Designing a minibinder for an HTH cro/C1-type domain-containing protein

Our target came from an HTH cro/C1-type domain-containing protein of Erysipelotrichales: MYLQKNFNYLKKKNNLTYRDIRSFLKCGTETINIVSNGDQNNVRIEIVVKLAELLNVSLDELVKIDLENLEKNT

Our starting design was a 90-residue minibinder: GFFEALQEVARSLPSPAEREDALLFVEAMRPNVARIDEARAARARGEISAAEFRRQLEGQLRILEGLFVPPALAPVVEEEMARLRRELAQ

A model of the two together, with the target as the first chain:
């Protein structure tokens, strides 16, 4: 599962701040911890859906594909 | 320590927007730093194996290496990564 890696990669690529993430997700630092540097298996599906929307990727791309590695190899 | 250094730098930032972003990063890191601090204490007390302690350090290093770090905090995070690498080299 690549949620955490892809979150950090896409956040950097899109110049999003942690403030932007908080505002869009309407979340606190616990959710930010989980998606950025915590146990990504504990994330609620609602958050993953919102992240896919914010980051303009499909759920499949966000979770199942190492997007940074794919870009480097294409 | 590492968490306190992050807080000190974040709180000192003159831009309110940059300061708030850095403080969100710092608070999001609190659980990870607490886990490592407890792992160090447990290892010193002989409550966890050297192998388990090493796994905790490696996990934290990988997390830090993969994070997008607010630029003002980057030197603090780089120093912590260097410290972790030195410990893992023991």
């Amino acid at each position: 599962m690549y949620l955490q890696k892809n979150f950090n990669y896409l956040k950097k690529k899109n110049n999003l701040t942690y403030r932007d993430i908080r505002s869009f997700l309407k979340c606190g630092t616990e959710t930010i911890n989980i998606v950025s540097n915590g146990d990504q298996n504990n994330v609620r599906i609602e958050i993953v859906v919102k992240l896919a929307e914010l980051l303009n990727v499909s759920l499949d791309e966000l979770v199942k594909i190492d997007l940074e590695n794919l870009e480097k190899n294409t | 320590g590492f968490f306190e250094a992050l807080q000190e730098v974040a709180r000192s930032l003159p831009s309110p927007a940059e300061r708030e972003d850095a403080l969100l990063f710092v608070e999001a890191m609190r659980p990870n730093v607490a886990r490592i601090d407890e792992a160090r204490a447990a290892r010193a007390r002989g409550e966890i194996s050297a192998a388990e302690f090493r796994r905790q350090l490696e996990g934290q290093l990988r997390i830090l290496e993969g994070l997008f770090v607010p630029p003002a905090l980057a030197p603090v995070v780089e120093e912590e990564m260097a410290r972790l690498r030195r410990e893992l080299a023991q």

At the site, the target offered Thr17 and Tyr18 beside the positively charged Arg19 and Arg22, a helical stretch bearing Asn8, Lys11 and Lys12, and an uncharged surface of Thr29, Ile32, Asn33, Ser36 and Asn37. The binder met these mainly with its second helix and the loop after its third.

All the structures and binding effects here were predicted, and nothing was measured. Each variant was made from the best design so far, the current lead, and compared with it. Edits always refer to binder residues.

1. We begin with Asp21Glu, Ala28Asp and Gly66Asn. Asp21 had hydrogen-bonded to the backbone of target Tyr18 and Arg19, Ala28 had rested against target Ile32 and Asn33, and Gly66 had grazed target Asn8. The combination was predicted to be strongly deleterious, and no reliable bound arrangement emerged. A charge next to the target's hydrophobic Ile32 may have been costly, though the edits were not separated.

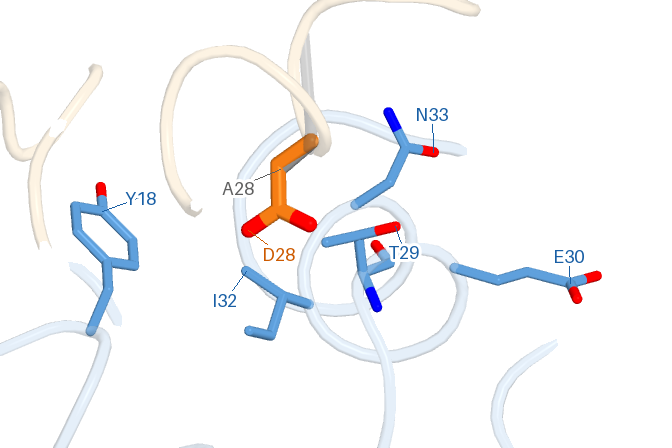
Ala28Asp overlaid on the earlier pose, with the old side chain gray, the new one orange, and target residues including Ile32 and Asn33 blue. The close-ups each come from a single predicted structure, whose polar contacts are dashed; the text counts only contacts that most of the models share.

2. Next came Asn32Thr and Ile63Pro. Asn32 had hydrogen-bonded to target Asn33 and Asn37, and Ile63, in the third helix, had touched that same Asn37. This pair was predicted to be deleterious. The binder's placement became uncertain, perhaps because proline disturbed the helix or threonine could not reach the old partners.

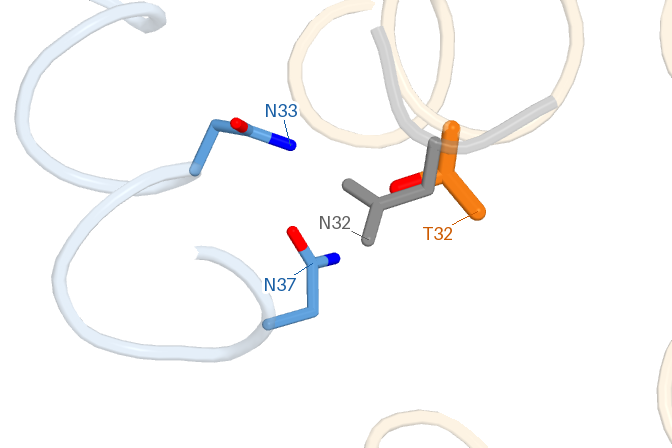
Asn32Thr beside target Asn33 and Asn37.

3. Asp21Asn, Glu27Arg and Pro31Glu all fell on the second helix, where the old residues had met the target's Thr17 to Arg19 segment, Thr29 and Asn33, respectively. The predicted effect was strongly deleterious, with no dependable model of the complex. Asparagine keeps aspartate's shape but lacks its charge, which may have mattered beside target Arg19.

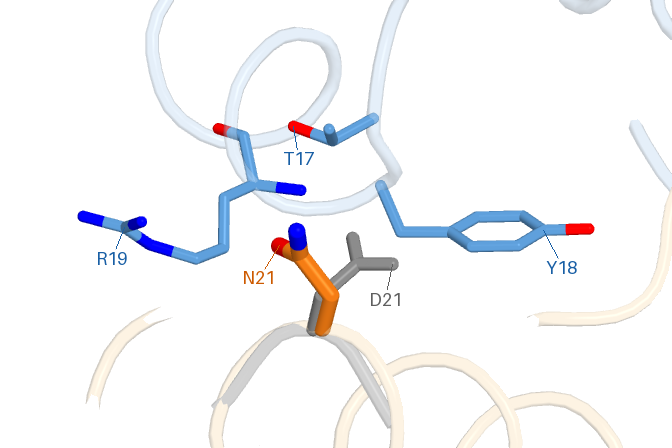
Asp21Asn overlaid on the earlier pose, with target Thr17, Tyr18 and Arg19.

4. Asp21Asn was then paired with Phe68Leu. Asp21 had held the target backbone, while Phe68 had lain against target Lys11 and Lys12 and used its own backbone to hydrogen-bond to target Asn8 and Tyr18. Together they were predicted to be highly deleterious. With the pose unresolved, either the lost charge or the reshaped loop could have been responsible.

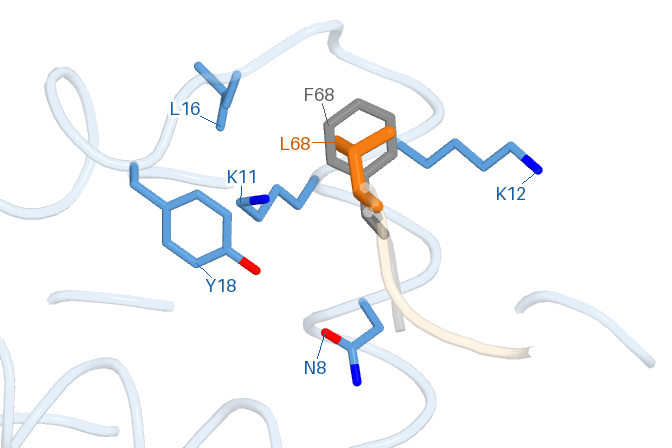
Phe68Leu among target Asn8, Lys11, Lys12 and Tyr18.

5. Asp21His and Leu67Val replaced the acid beside target Arg19 and a loop leucine that had leaned on target Ser36 and Asn37. This variant was predicted to be strongly deleterious and could not be placed reliably. Histidine offers no negative charge and valine has less reach than leucine, so both contacts may have suffered.

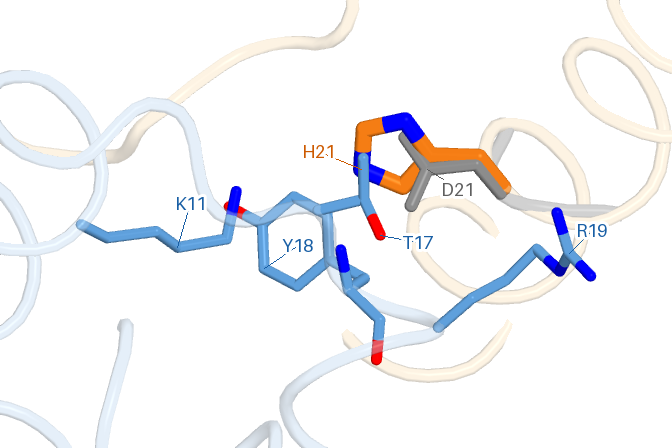
Asp21His overlaid on the earlier pose, near target Thr17, Tyr18 and Arg19.

6. Ala17His, Glu20Asn and Asp21Ala clustered around target Arg19. Ala17 had brushed it, Asp21 had bonded to its backbone, and Glu20 had formed salt bridges with it and target Arg22. The prediction was severely deleterious, with no trustworthy pose. Removing both acids plausibly left the target's arginines without complementary charges.

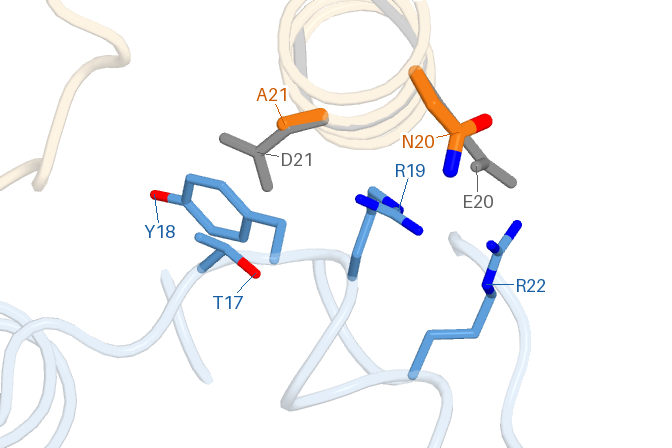
Asp21Ala and Glu20Asn overlaid on the earlier pose, near target Tyr18, Arg19 and Arg22.

7. Now consider Ala50Glu with Leu67Ala. Ala50 had made no lasting contact with the target, whereas Leu67 had covered target Ser36 and Asn37. The edits were predicted to be strongly deleterious, leaving the binding geometry uncertain. Shortening the leucine seemed the likelier cause, although an indirect effect of the glutamate remained possible.

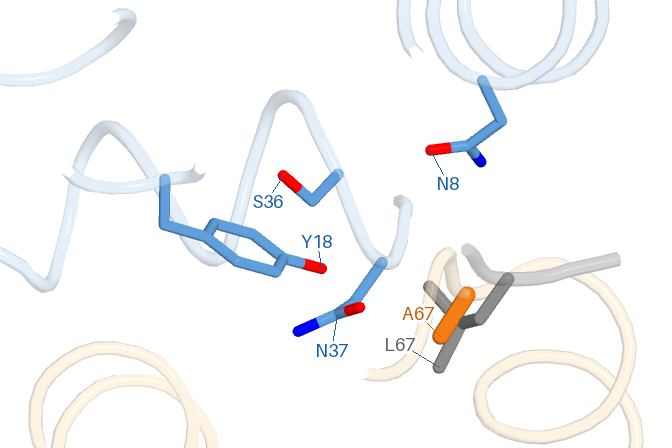
Leu67Ala near target Ser36 and Asn37.

8. Glu20Asp and Asp21Pro changed the partner of the target's arginines and the residue bonded to its backbone. A large deleterious effect was predicted, and no clear pose survived. Proline has no side-chain hydrogen-bond acceptor and can distort a helix, while the shorter aspartate may have reached the arginines poorly.

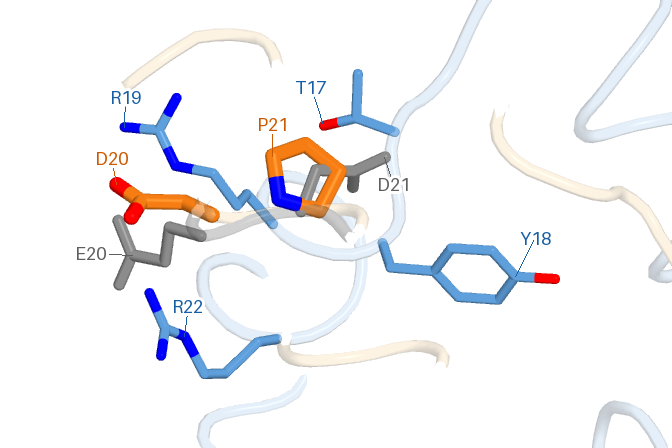
Asp21Pro and Glu20Asp overlaid on the earlier pose, near target Tyr18, Arg19 and Arg22.

9. Asp21Glu and Ala28Ile lengthened the acid beside target Thr17, Tyr18 and Arg19 and enlarged the residue facing target Ile32 and Asn33. This pair was predicted to be strongly beneficial and became the current lead. Binder Glu21 kept the hydrogen bonds to the target backbone and added a salt bridge to target Arg19. Binder Ile28 spread across target Tyr18, Thr29, Ile32 and Asn33. Elsewhere, binder Phe68 gained contact with target Tyr18, while binder Asn32 largely let go. Better charge pairing and fuller nonpolar packing probably contributed. Since the first variant also carried Asp21Glu, the accompanying edits evidently mattered.

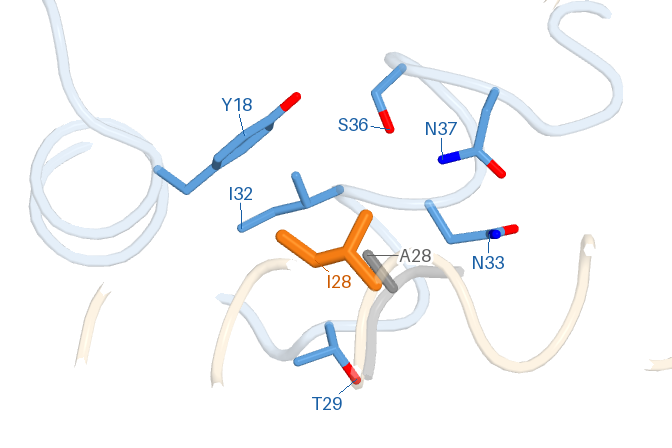
Ala28Ile among target Tyr18, Thr29, Ile32 and Asn33.

10. On that background came Glu20Asp, Glu21Leu and Leu67Lys. Both glutamates had paired with target Arg19, and Leu67 had touched target Ser36. The set was predicted to be highly deleterious and gave no credible complex. Leucine could supply neither the hydrogen bonds nor the salt bridge of binder Glu21, which was one likely cost.

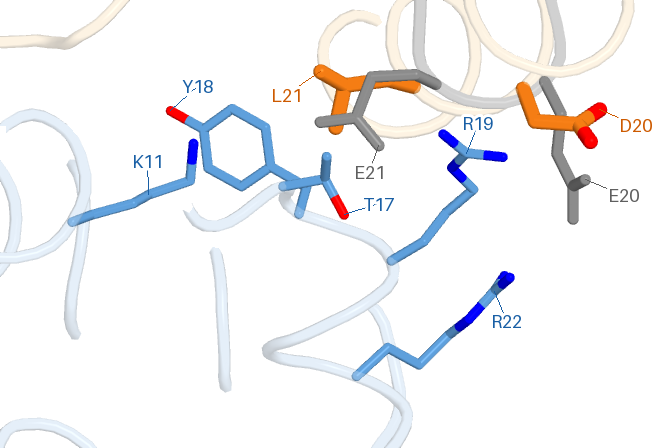
Glu21Leu and Glu20Asp overlaid on the earlier pose, near target Tyr18, Arg19 and Arg22.

11. Glu20Met and Phe68Gln altered the acid bridging target Arg19 and Arg22 and the loop residue against target Lys11, Lys12 and Tyr18. Their predicted effect was strongly deleterious. No new contacts could be trusted, but uncharged methionine could not have kept the salt bridges, which may explain part of the loss.

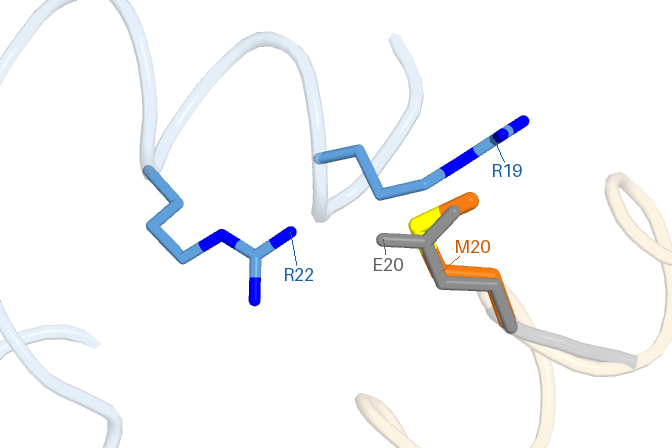
Glu20Met overlaid on the earlier pose, with target Arg19 and Arg22.

12. Glu27Asn and Ile63Met replaced residues that had touched target Thr29 and Asn37, respectively. The variant was predicted to be severely deleterious, and its position on the target was unresolved. Those modest contacts did not explain so large an effect.

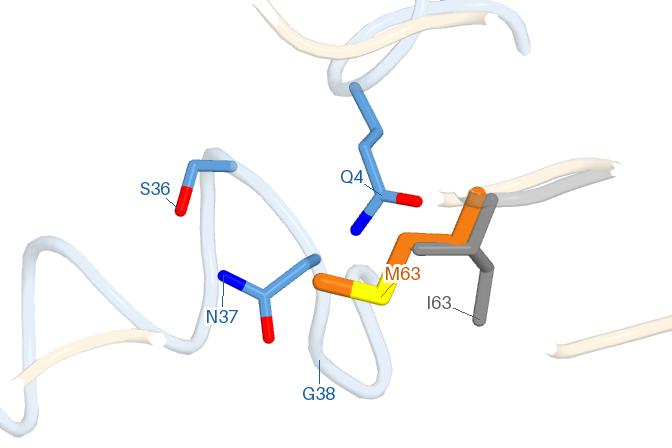
Ile63Met overlaid on the earlier pose, near target Gln4, Ser36 and Asn37.

13. Glu21Thr, Leu67Trp and Phe68Asp came together. Glu21 had engaged target Tyr18 and Arg19, Leu67 had met target Ser36, and Phe68 had lain along target Lys11, Lys12 and Tyr18. The outcome was predicted to be strongly deleterious, without a reliable pose. Threonine's missing charge or tryptophan's bulk might have been responsible, and the aspartate could not be judged separately.

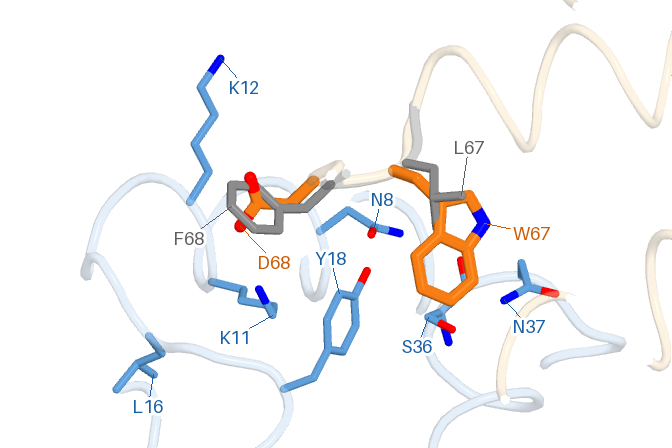
Phe68Asp and Leu67Trp overlaid on the earlier pose, near target Lys11, Lys12, Tyr18 and Ser36.

14. Then came Phe25Gln, Asn32Gln and Phe68Ile. Both phenylalanines had contacted target Tyr18, while Asn32 had only skimmed target Asn33 and Asn37. These edits were predicted to be highly deleterious, and the binder found no convincing placement. Poorer packing around the target's tyrosine ring was a possible reason.

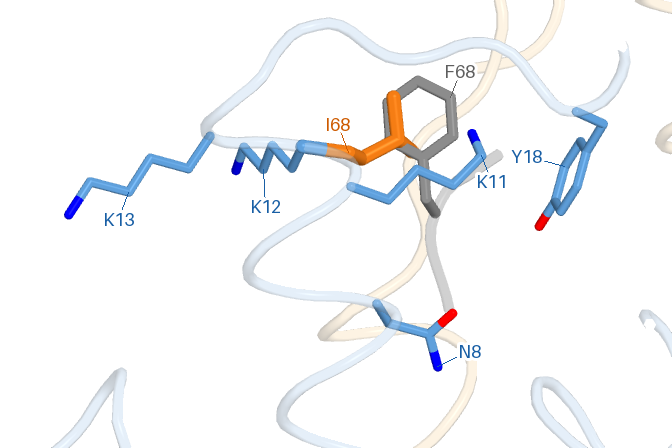
Phe68Ile near target Asn8, Lys11, Lys12 and Tyr18.

15. Arg35Lys, Ile63Gly and Phe68Asp followed. Arg35 had hydrogen-bonded to the backbone of target Asn37, Ile63 had rested on that residue, and Phe68 had met target Lys11, Lys12 and Tyr18. The variant was predicted to be beneficial and became the current lead. Binder Asp68 retained the backbone hydrogen bonds to target Asn8 and Tyr18 and formed a salt bridge with target Lys11. Binder Lys35 and Gly63 made little or no contact, and binder Glu27 left target Thr29. However, binder Asn32 regained hydrogen bonds to target Asn33 and Asn37, and binder Leu67 again reached the latter. An acid probably suited the lysines, but no edit could be credited alone.

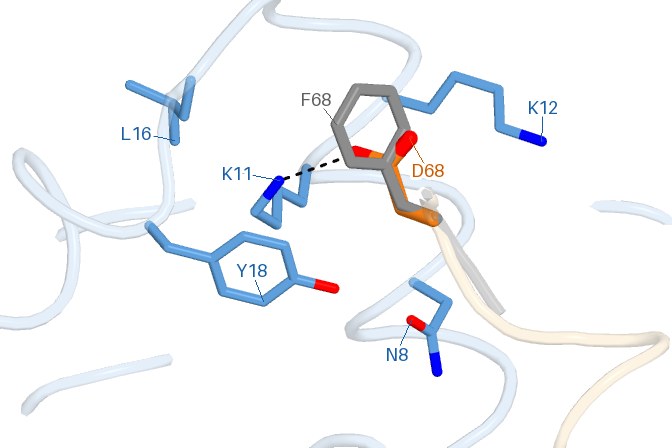
Phe68Asp among target Asn8, Lys11, Lys12 and Tyr18.

16. From there we move to Ala17Lys, Leu64Pro and Asp68Ser. Ala17's backbone had bonded to target Arg19, Leu64 had grazed target Asn37, and Asp68 had paired with target Lys11. A strongly deleterious effect was predicted. Binder Ser68 replaced the salt bridge with a hydrogen bond, binder Lys17 scarcely met target Arg19, and binder Pro64 contacted target Gln4, Ser36 and Asn37. Less favorable charges and a proline in the helix may have outweighed the added contacts.

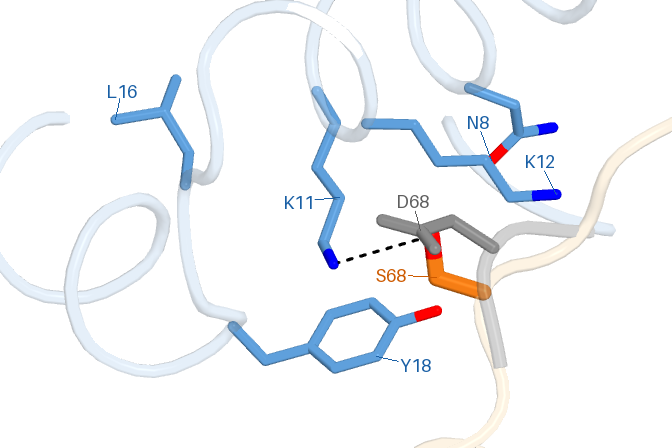
Asp68Ser near target Asn8, Lys11, Lys12 and Tyr18.

17. Glu20Gln, Glu21Ala and Pro31Leu changed the salt-bridge partners of target Arg22 and Arg19, along with the proline against target Asn33. The combination was predicted to be severely deleterious, yielding no dependable pose. As in the sixth variant, neutralizing both acids was a plausible cause.

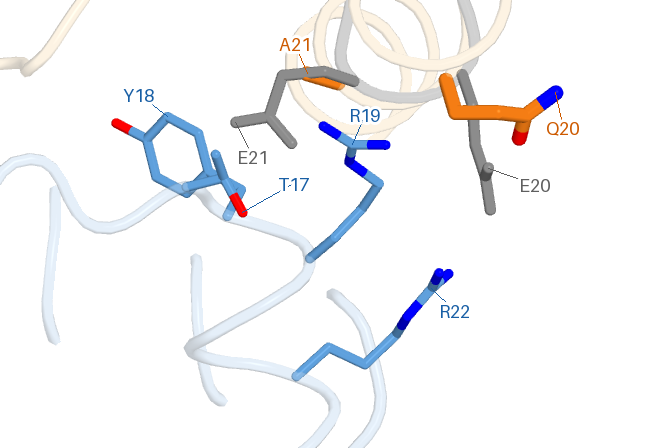
Glu21Ala and Glu20Gln overlaid on the earlier pose, near target Tyr18, Arg19 and Arg22.

18. Ala17Glu, Phe25Tyr and Pro31Ala altered second-helix residues that had contacted target Arg19, Tyr18 and Asn33, respectively. Here the prediction was strongly deleterious. Each new residue only brushed its partner, and the added acid formed no salt bridge. Binder Ile28 also lost its packing against target Thr29 and Ile32, suggesting that the helix sat less snugly.

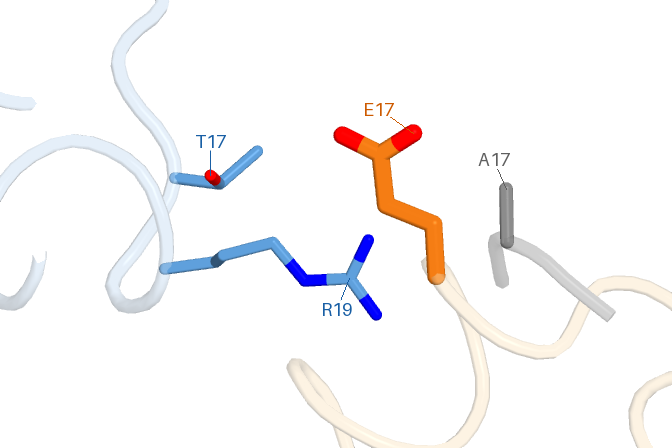
Ala17Glu beside target Thr17 and Arg19.

19. Pro31Arg and Leu67Phe replaced the proline against target Asn33 and the leucine against target Ser36 and Asn37. The pair was predicted to be highly deleterious. Both positions kept those partners, and binder Arg31 even gained a salt bridge to target Glu30, although binder Asn32 lost its bond to the backbone of target Asn37. The contacts did not readily explain the size of the decline.

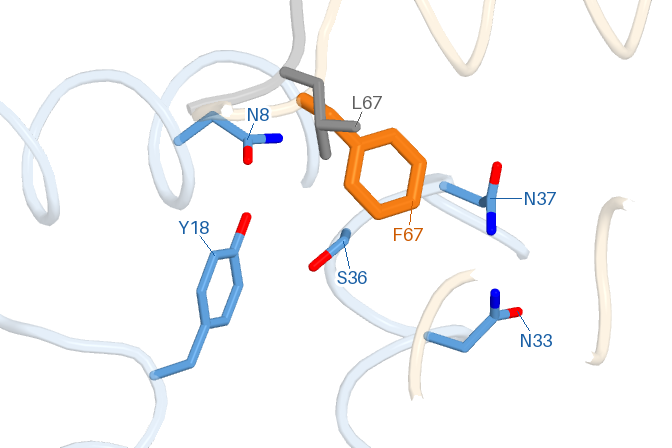
Leu67Phe near target Asn33, Ser36 and Asn37.

The best design overall was the fifteenth variant, carrying Asp21Glu, Ala28Ile, Arg35Lys, Ile63Gly and Phe68Asp. Together, these edits were predicted to be strongly beneficial relative to the start.

Its sequence was: GFFEALQEVARSLPSPAEREEALLFVEIMRPNVAKIDEARAARARGEISAAEFRRQLEGQLRGLEGLDVPPALAPVVEEEMARLRRELAQ

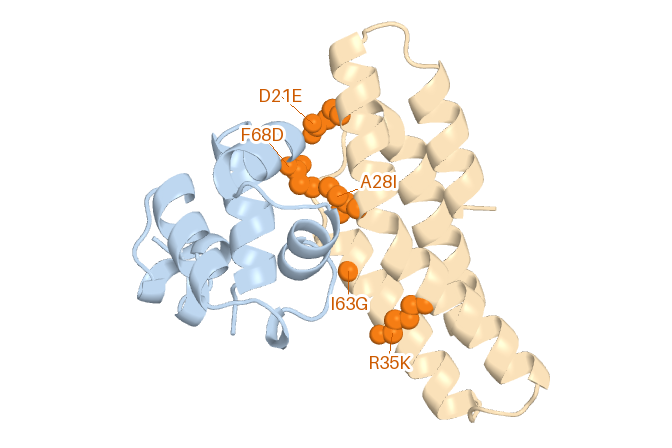
The final complex, with the target pale blue, the binder pale orange and side chains that differ from the start as orange spheres.

So what did this target want from a binder? The predictions favored acids facing its basic patches: glutamate at binder position 20 for target Arg22, glutamate at 21 for target Arg19 and the neighboring backbone, and aspartate at 68 for target Lys11. They also favored nonpolar side chains around target Tyr18, supplied by binder Leu24, Phe25, Ile28 and Pro70, with the isoleucine extending to target Ile32. Binder Pro31, Asn32 and Leu67 completed the interface along target Asn33, Ser36 and Asn37, the asparagine through hydrogen bonds and the others through packing.

The predictions disfavored every variant that removed the acid at binder position 21, replaced binder Glu20, Phe25, Pro31 or Leu67, put a charge at 28, or introduced proline into a helix. An extra salt bridge did not guarantee a gain. Because edits always came in groups, and binder Leu24 and Pro70 were never varied, the predictions best supported the overall pattern of well-placed acids flanking a closely packed nonpolar center.